A binder for the DUF6487 domain-containing protein from Methanomassiliicoccales faced a mixed chemical problem. The site offered a strand edge with backbone groups available for hydrogen bonding, a hydrophobic face bordered by basic side chains, and a loop bearing greasy residues and glycines.

Target sequence: MNCPNCGKEMEHGFVRAESFIGGVKWITEVSSKSLGLESIAKPNSLGFCFMEGDRCKECHKIVIQC

Starting binder, 94 residues: MRIEITILPTDDENKPVAKAVFDNGDEVIFELDLKNETGRVIEKKGNISIEVIKKVFIAFAAEMDAQAKEGLIKGNVLERIFKAAESFLKFLSQ

The predicted pose of the binder on its target:
């Protein structure tokens, strides 16, 4: 998709989170390991989260669909 | 639900600011305080549940991770951002 702020084409990727904020990653490639981690969030922190999104590096903007 | 997170420019590198915009028109702006390992909500429009706030913080963290990989922020600064964000999210969840 194109950035709503600057109009440039956005980088497609994924937000991956497992248990805490420091474990959150922006990834642009999906491996067999990351595909197997879409589970219900655990109550002790963030749990697991895997969300598709688009990112504009120039605008410091990330758009996710969840 | 679509969530759009933007890191806003700030004059104080110890107090990052981010804005989240939702497809229903709701918004939240929050500020972290890296020195005190906390944060505050600057502005909130709409009733935004804690479960949605959790996703906002996850998306924020993902953008910070990406900026660090691009060399825009140092690894030690990233760690401080994560500590403040984690602490603030825990506070908001109580």

In the starting model, the binder's first strand paired with target residues His60 to Cys66. Its first helix lay across the hydrophobic face, with acidic side chains reaching target Lys25 and Arg55, and its second helix met the loop around target Ile21. All structures and effects described here came from computation, and none was measured experimentally. Each design was made from the best one so far, called the reference, and all edits refer to the binder.

## Design 1: positions 62 and 63

Once A62P and E63S were made, the predicted interaction was severely undermined, and no reliable binding arrangement emerged. In the first helix, Ala62 had rested against target Val15 and Trp26, while Glu63 formed a salt bridge with target Arg55. Proline disrupts helical hydrogen bonding and serine has no charge, so either edit could have been responsible.

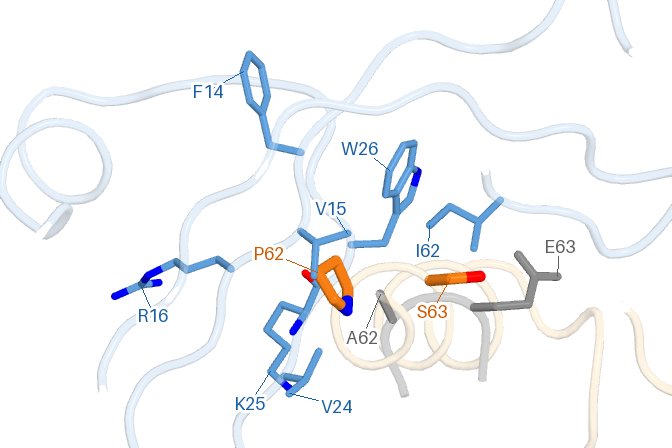
A62P and E63S overlaid on the reference pose near target Val15, Trp26 and Ile62, with old side chains in gray, new ones in orange and target residues in blue. In every panel, a dashed line is a polar contact in that particular model; only those that persist from model to model count as bonds in the text.

## Design 2: positions 2 and 4

Modeling suggested that, upon R2Y and E4W, the binder retained its affinity. On the first strand, Tyr2 kept the contact with target Val63 and added Gln65. Trp4 gave up the salt bridge to target Lys61 but reached target Met1, Pro4 and Met10. The broader contact may have offset the lost charge pair. The reference stayed unchanged.

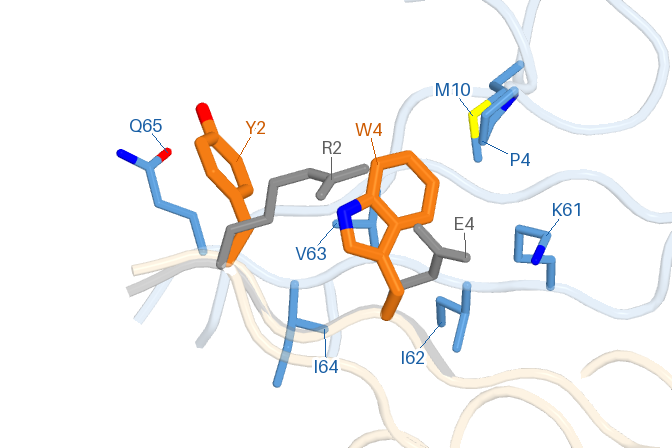
R2Y and E4W beside target Pro4, Met10, Lys61, Val63 and Gln65.

## Design 3: positions 54, 55 and 58

Predicted affinity following K54L, K55L and I58S was maintained, without displacing the reference. In the first helix, Leu54 made no lasting contact, and Leu55 leaned on target Met51 where lysine had met Cys66. Ile58 had touched target Ala17, Val24, Leu46 and Met51, whereas serine only grazed the surface. The new leucine contact may have compensated, though this was not tested separately.

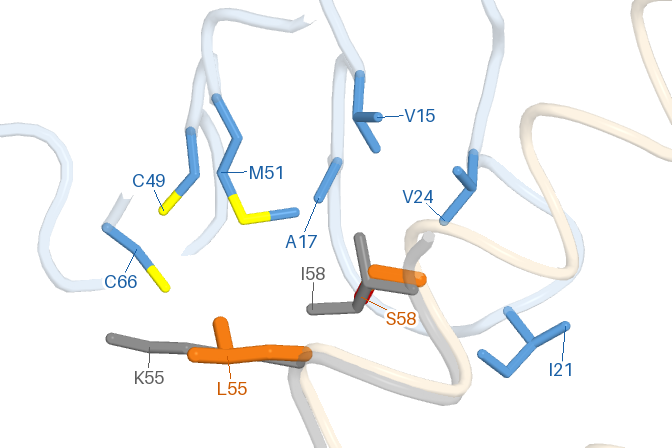
K55L and I58S near target Ala17, Val24, Met51 and Cys66.

## Design 4: positions 5, 63 and 70

The variant with I5F, E63L and E70D fell far below the reference in predicted affinity and could not be placed reliably. Glu63 and Glu70 had both paired with target Arg55; one lost its charge and the other was shortened. Phenylalanine also added bulk where the binder's strand bonded to target Ile62. These effects could not be separated.

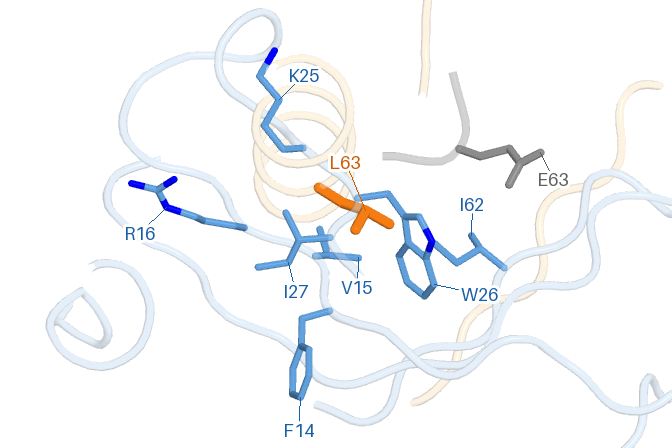
E63L overlaid on the reference pose near target Val15, Trp26 and Ile62.

## Design 5: positions 66, 69 and 70

With A66E, K69E and E70D in place, the modeled interaction was preserved, and the reference was kept. The end of the first helix changed partners: Glu66 bridged to target Arg55, Asp70 paired with target Lys57 instead of Arg55, and Glu69 traded a hydrogen bond to the target's Trp26 backbone for a salt bridge with Lys25. The basic rim apparently accepted more than one arrangement of acids.

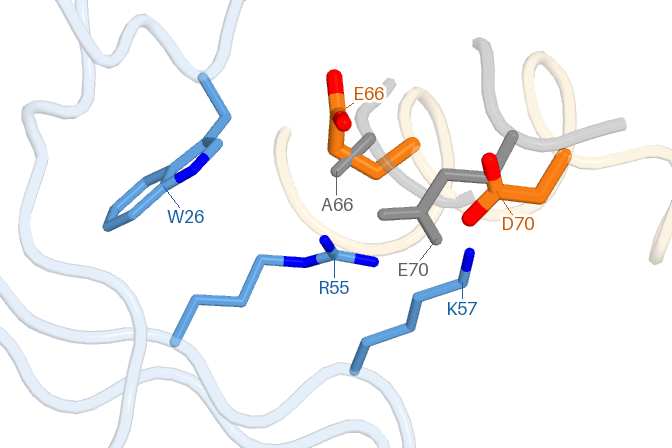
A66E and E70D with target Trp26, Arg55 and Lys57.

## Design 6: positions 4, 55 and 70

Modeling suggested that, upon E4A, K55Q and E70K, the binder lost much of its affinity, leaving no dependable complex. Alanine removed the acid paired with target Lys61, and glutamine replaced the lysine against target Cys66. Lys70 put a positive charge where glutamate had faced target Arg55 and Lys57. Repulsion was a plausible cause, but E70K was not tested alone.

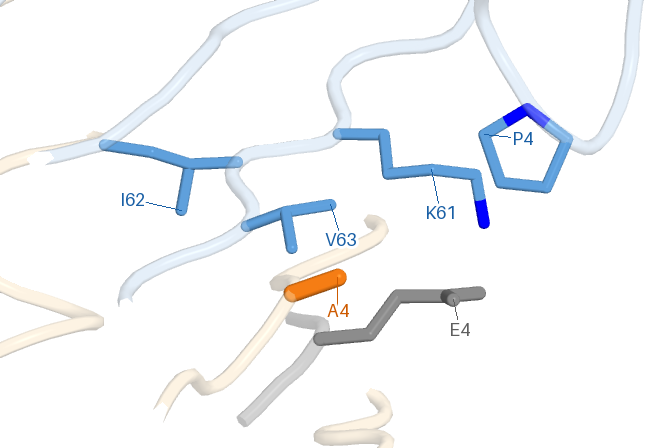
E4A overlaid on the reference pose beside target Lys61 and Val63.

## Design 7: position 58

Computed affinity following I58L increased, and this design became the reference. Leucine met target Phe20 and Cys49 in place of Ala17, Val24, Leu46 and Met51, while binder Phe82 shifted from target Gly22 to Val24. Leucine branches farther from the backbone than isoleucine and favors helices, which probably improved the fit without adding bulk.

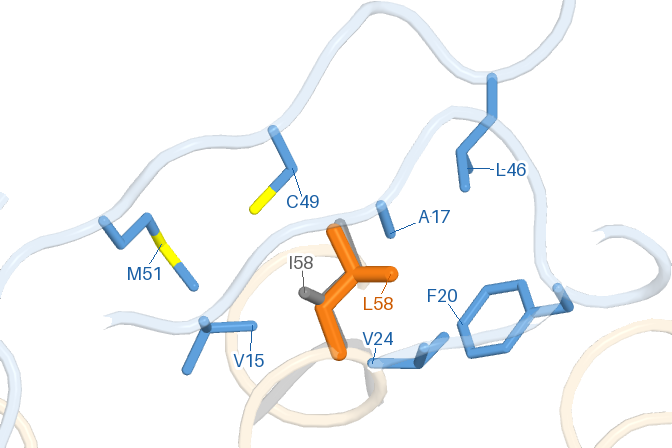
I58L among target Ala17, Phe20, Val24, Leu46, Cys49 and Met51.

## Design 8: positions 62 and 63

The variant carrying A62F and E63Q had sharply lower predicted affinity than the reference and no trustworthy bound structure. Phenylalanine demanded far more room than alanine had occupied against target Val15 and Trp26. Glutamine kept the shape of Glu63 but lacked its charge for pairing with target Arg55. Crowding, the missing salt bridge or both could explain the loss.

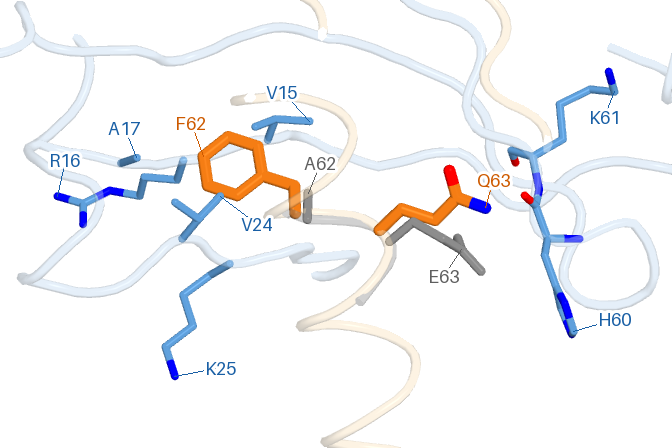
A62F and E63Q overlaid on the reference pose near target Val15, Val24 and His60.

## Design 9: positions 7, 85 and 86

Once I7L, A85L and E86Q were made, the predicted interaction remained level with the reference, which was retained. Leu7 kept the backbone bond and contact with target His60. In the second helix, Leu85 gained contact with target Phe20, and Gln86 lay against target Phe20 and Ile21 as glutamate had. A charge at position 86 therefore seemed dispensable.

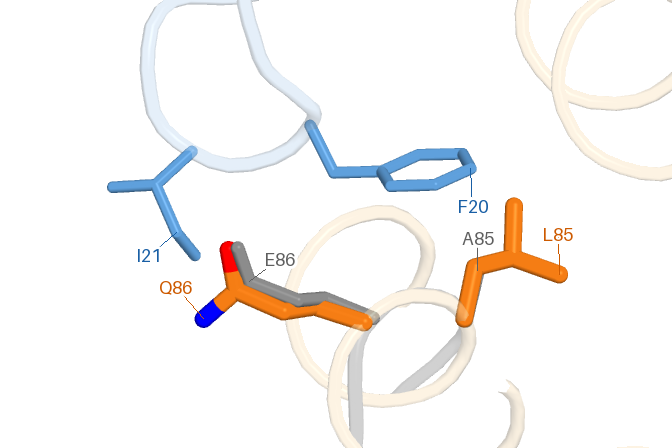
A85L and E86Q beside target Phe20 and Ile21.

## Design 10: position 59

Modeling suggested that A59Q cost the binder a large part of its affinity, and no credible complex was obtained. Ala59, in the first helix, had sat directly against target Ile64. Because this edit stood alone, the loss could be assigned to it. A long polar side chain probably found neither room nor hydrogen-bond partners in that hydrophobic space.

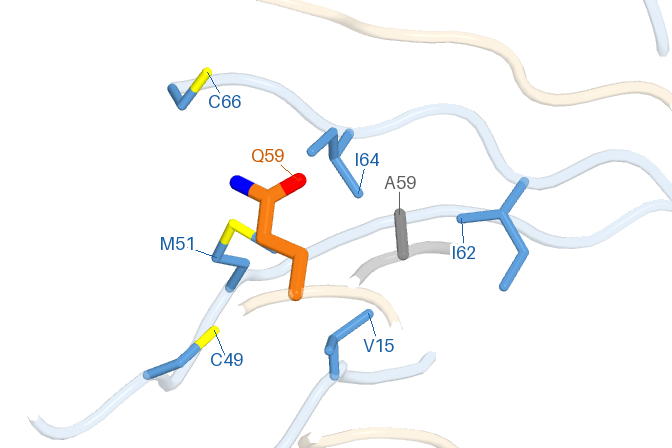
A59Q overlaid on the reference pose among target Met51, Ile62 and Ile64.

## Design 11: positions 62 and 86

Expected affinity following A62F and E86V decreased steeply, with the binding arrangement left uncertain. Glu63 was intact this time, which strengthened the suspicion that a ring at position 62 crowded target Val15 and Trp26. However, valine, a poor helix former, also replaced the glutamate against target Phe20 and Ile21 and may have contributed.

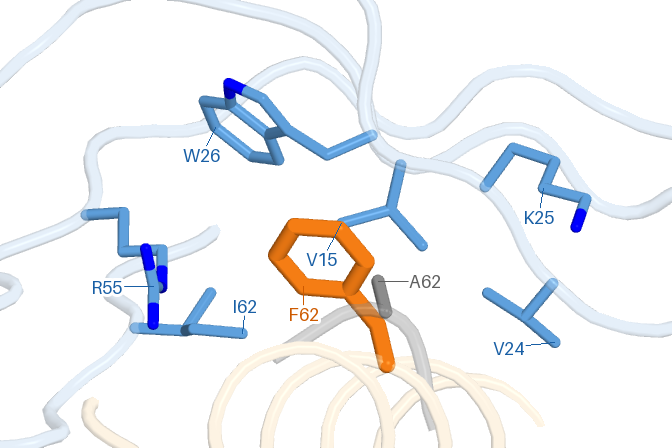
A62F near target Val15, Val24 and Trp26.

## Design 12: positions 5 and 55

The variant with I5V and K55N rose in predicted affinity and became the reference. Val5 kept the backbone bond to target Ile62 but no longer touched Ile64, while Asn55 met target Met51 and Cys66, as lysine had in the reference. Farther away, binder Phe82 gained contact with target Phe20, and binder Lys83 with target Ile21. The smaller side chains may have let the binder settle, but neither could be credited alone.

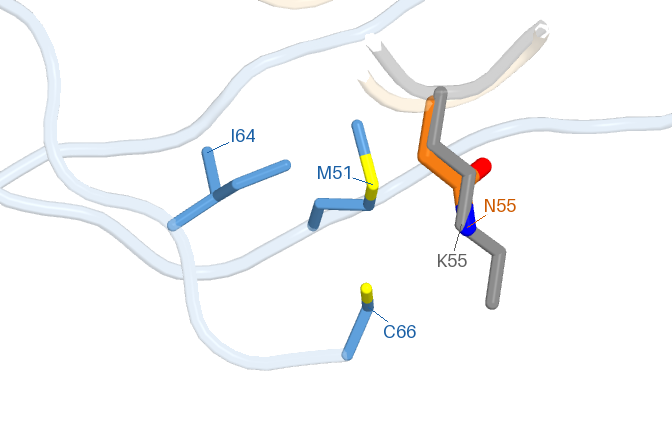
K55N beside target Met51, Ile64 and Cys66.

## Design 13: positions 69 and 70

Once K69R and E70Y were made, the modeled interaction was weakened. Arg69 preserved the hydrogen bond to the target's Trp26 backbone. Tyr70, however, only brushed target Arg55, whereas glutamate had formed a salt bridge with it and touched Lys57. Loss of the acid was the likelier cause, although contacts with target Phe20 and Ile21 also lapsed elsewhere.

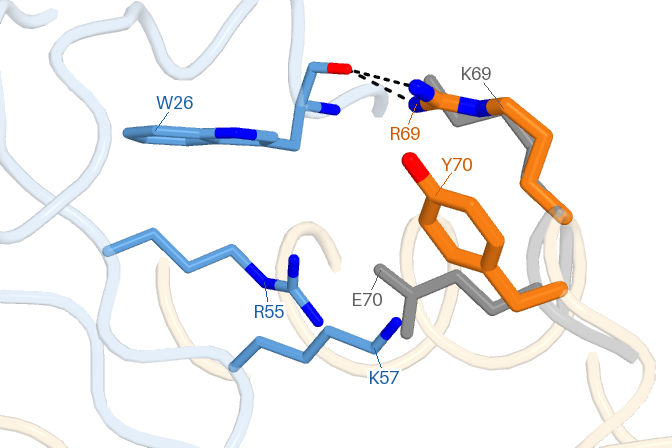
K69R and E70Y with target Trp26, Arg55 and Lys57.

## Design 14: positions 63 and 82

Modeling suggested that, upon E63M and F82P, the binder suffered a large loss of affinity and had no well-defined placement. Methionine could not reproduce the salt bridge to target Arg55. Proline removed the ring that had covered target Phe20, Gly23 and Val24, and may also have distorted the second helix.

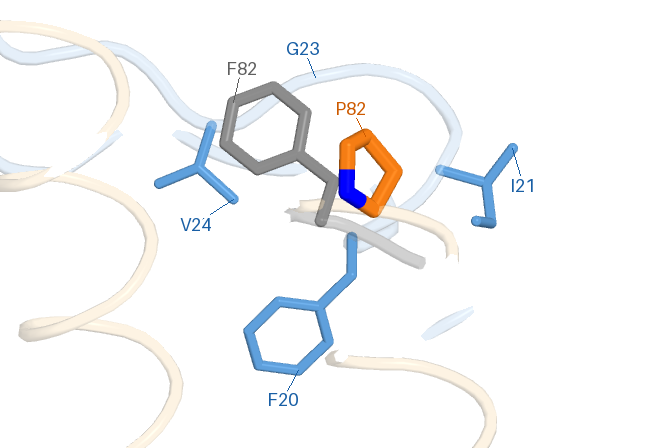
F82P overlaid on the reference pose near target Phe20, Gly23 and Val24.

## Design 15: positions 63, 65 and 86

Predicted affinity following E63A, D65N and E86Y dropped greatly, and the complex could not be modeled with confidence. Two acids left the first helix: Glu63, the partner of target Arg55, and Asp65, which had lain against target Val24 and Lys25 and bonded to the Trp26 backbone. Tyrosine added bulk beside target Phe20 and Ile21. Reduced attraction to the basic rim was one possible explanation.

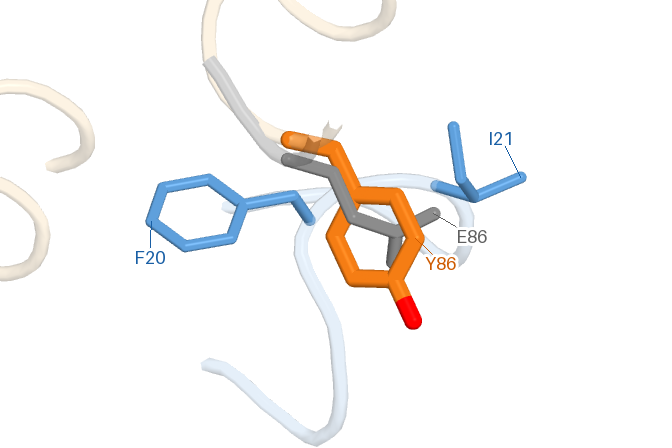
E86Y overlaid on the reference pose beside target Phe20 and Ile21.

## Design 16: positions 66 and 83

The variant bearing A66V and K83E lay far below the reference in computed affinity. Val66 still touched target Trp26 and Arg55, but binder Asp65 and Lys69 both lost their hydrogen bonds to the Trp26 backbone. Glu83 lost lysine's contact with target Ile21. Since glutamate had been accommodated at position 66 in design 5, any harm from valine more likely reflected its branching next to the backbone than size alone.

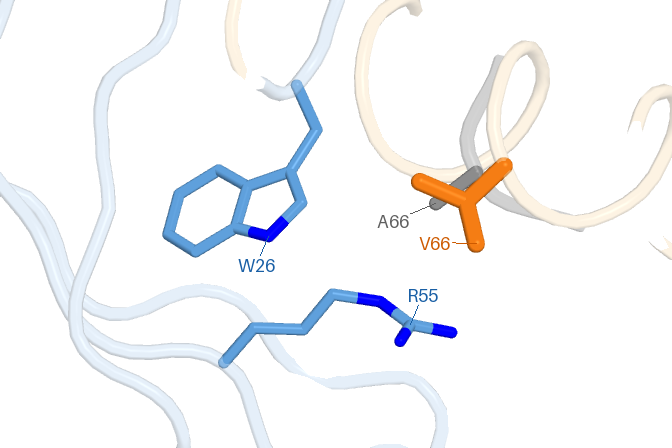
A66V against target Trp26 and Arg55.

## Design 17: positions 72 and 82

With L72K and F82H introduced, the predicted interaction was undermined. Leu72, in a loop, had made no lasting contact, and lysine brought a positive charge close to target Arg55. His82 touched only target Gly22, where phenylalanine had covered Phe20, Gly23 and Val24. Both repulsion and reduced hydrophobic cover may have counted against it.

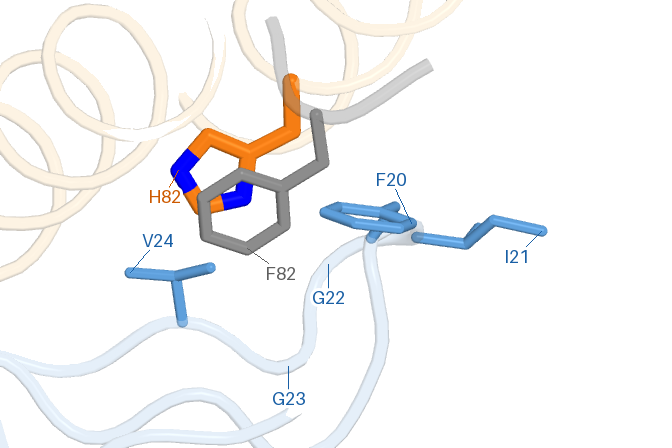
F82H beside target Phe20, Gly22, Gly23 and Val24.

## Design 18: positions 7, 82 and 84

Modeling suggested that, upon I7V, F82Y and A84S, the binder gained affinity, and this design became the reference. Tyr82 kept the ring contacts with target Phe20, Gly23 and Val24 and added a hydrogen bond to the Val24 backbone. Val7 retained its backbone bond to target His60 but lost the other contact with it, and Ser84 made no lasting contact. The new hydrogen bond was the most evident explanation, though F82Y was not isolated.

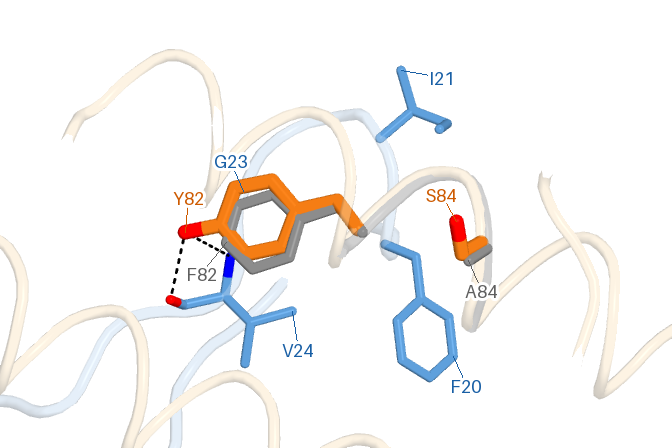
F82Y and A84S with target Phe20, Ile21, Gly23 and Val24.

## What the target favored

Design 18 was the best overall, with a confidently modeled interface and far higher predicted affinity than the starting binder. It carried I5V, I7V, K55N, I58L, F82Y and A84S.

Final sequence: MRIEVTVLPTDDENKPVAKAVFDNGDEVIFELDLKNETGRVIEKKGNISIEVIKNVFLAFAAEMDAQAKEGLIKGNVLERIYKSAESFLKFLSQ

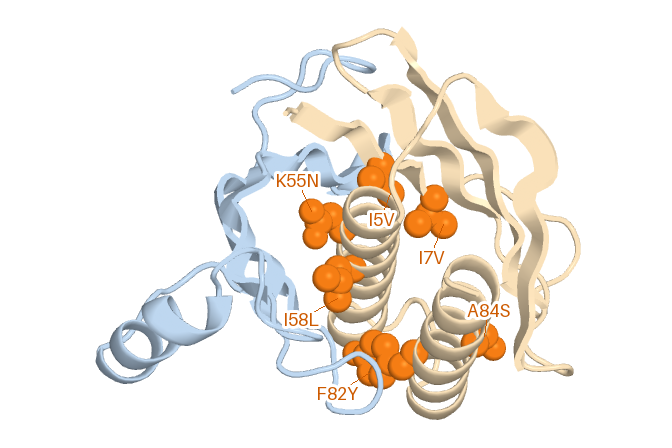
The final complex, with the target in pale blue, the binder in pale orange and side chains that differ from the start as orange spheres.

The predictions favored a strand whose positions 1, 3, 5 and 7 bonded to the backbone of target Cys66, Ile64, Ile62 and His60, with valine sufficient at 5 and 7. On the hydrophobic face, they favored leucine at binder position 58 and alanine at 59, the two choices supported by single edits. Alanine also appeared preferable at 62, and asparagine suited 55. Against the target's loop, the preferred residue at 82 was tyrosine, which combined ring contact with a backbone hydrogen bond.

The basic rim was best served by acids at binder positions 63, 65 and 70. Every design that replaced Glu63 scored far worse, although each carried other edits. The models argued against a long polar side chain at 59 and, less directly, against bulk at 62, valine at 66, histidine at 82, proline in the contact helices and added positive charge near target Arg55.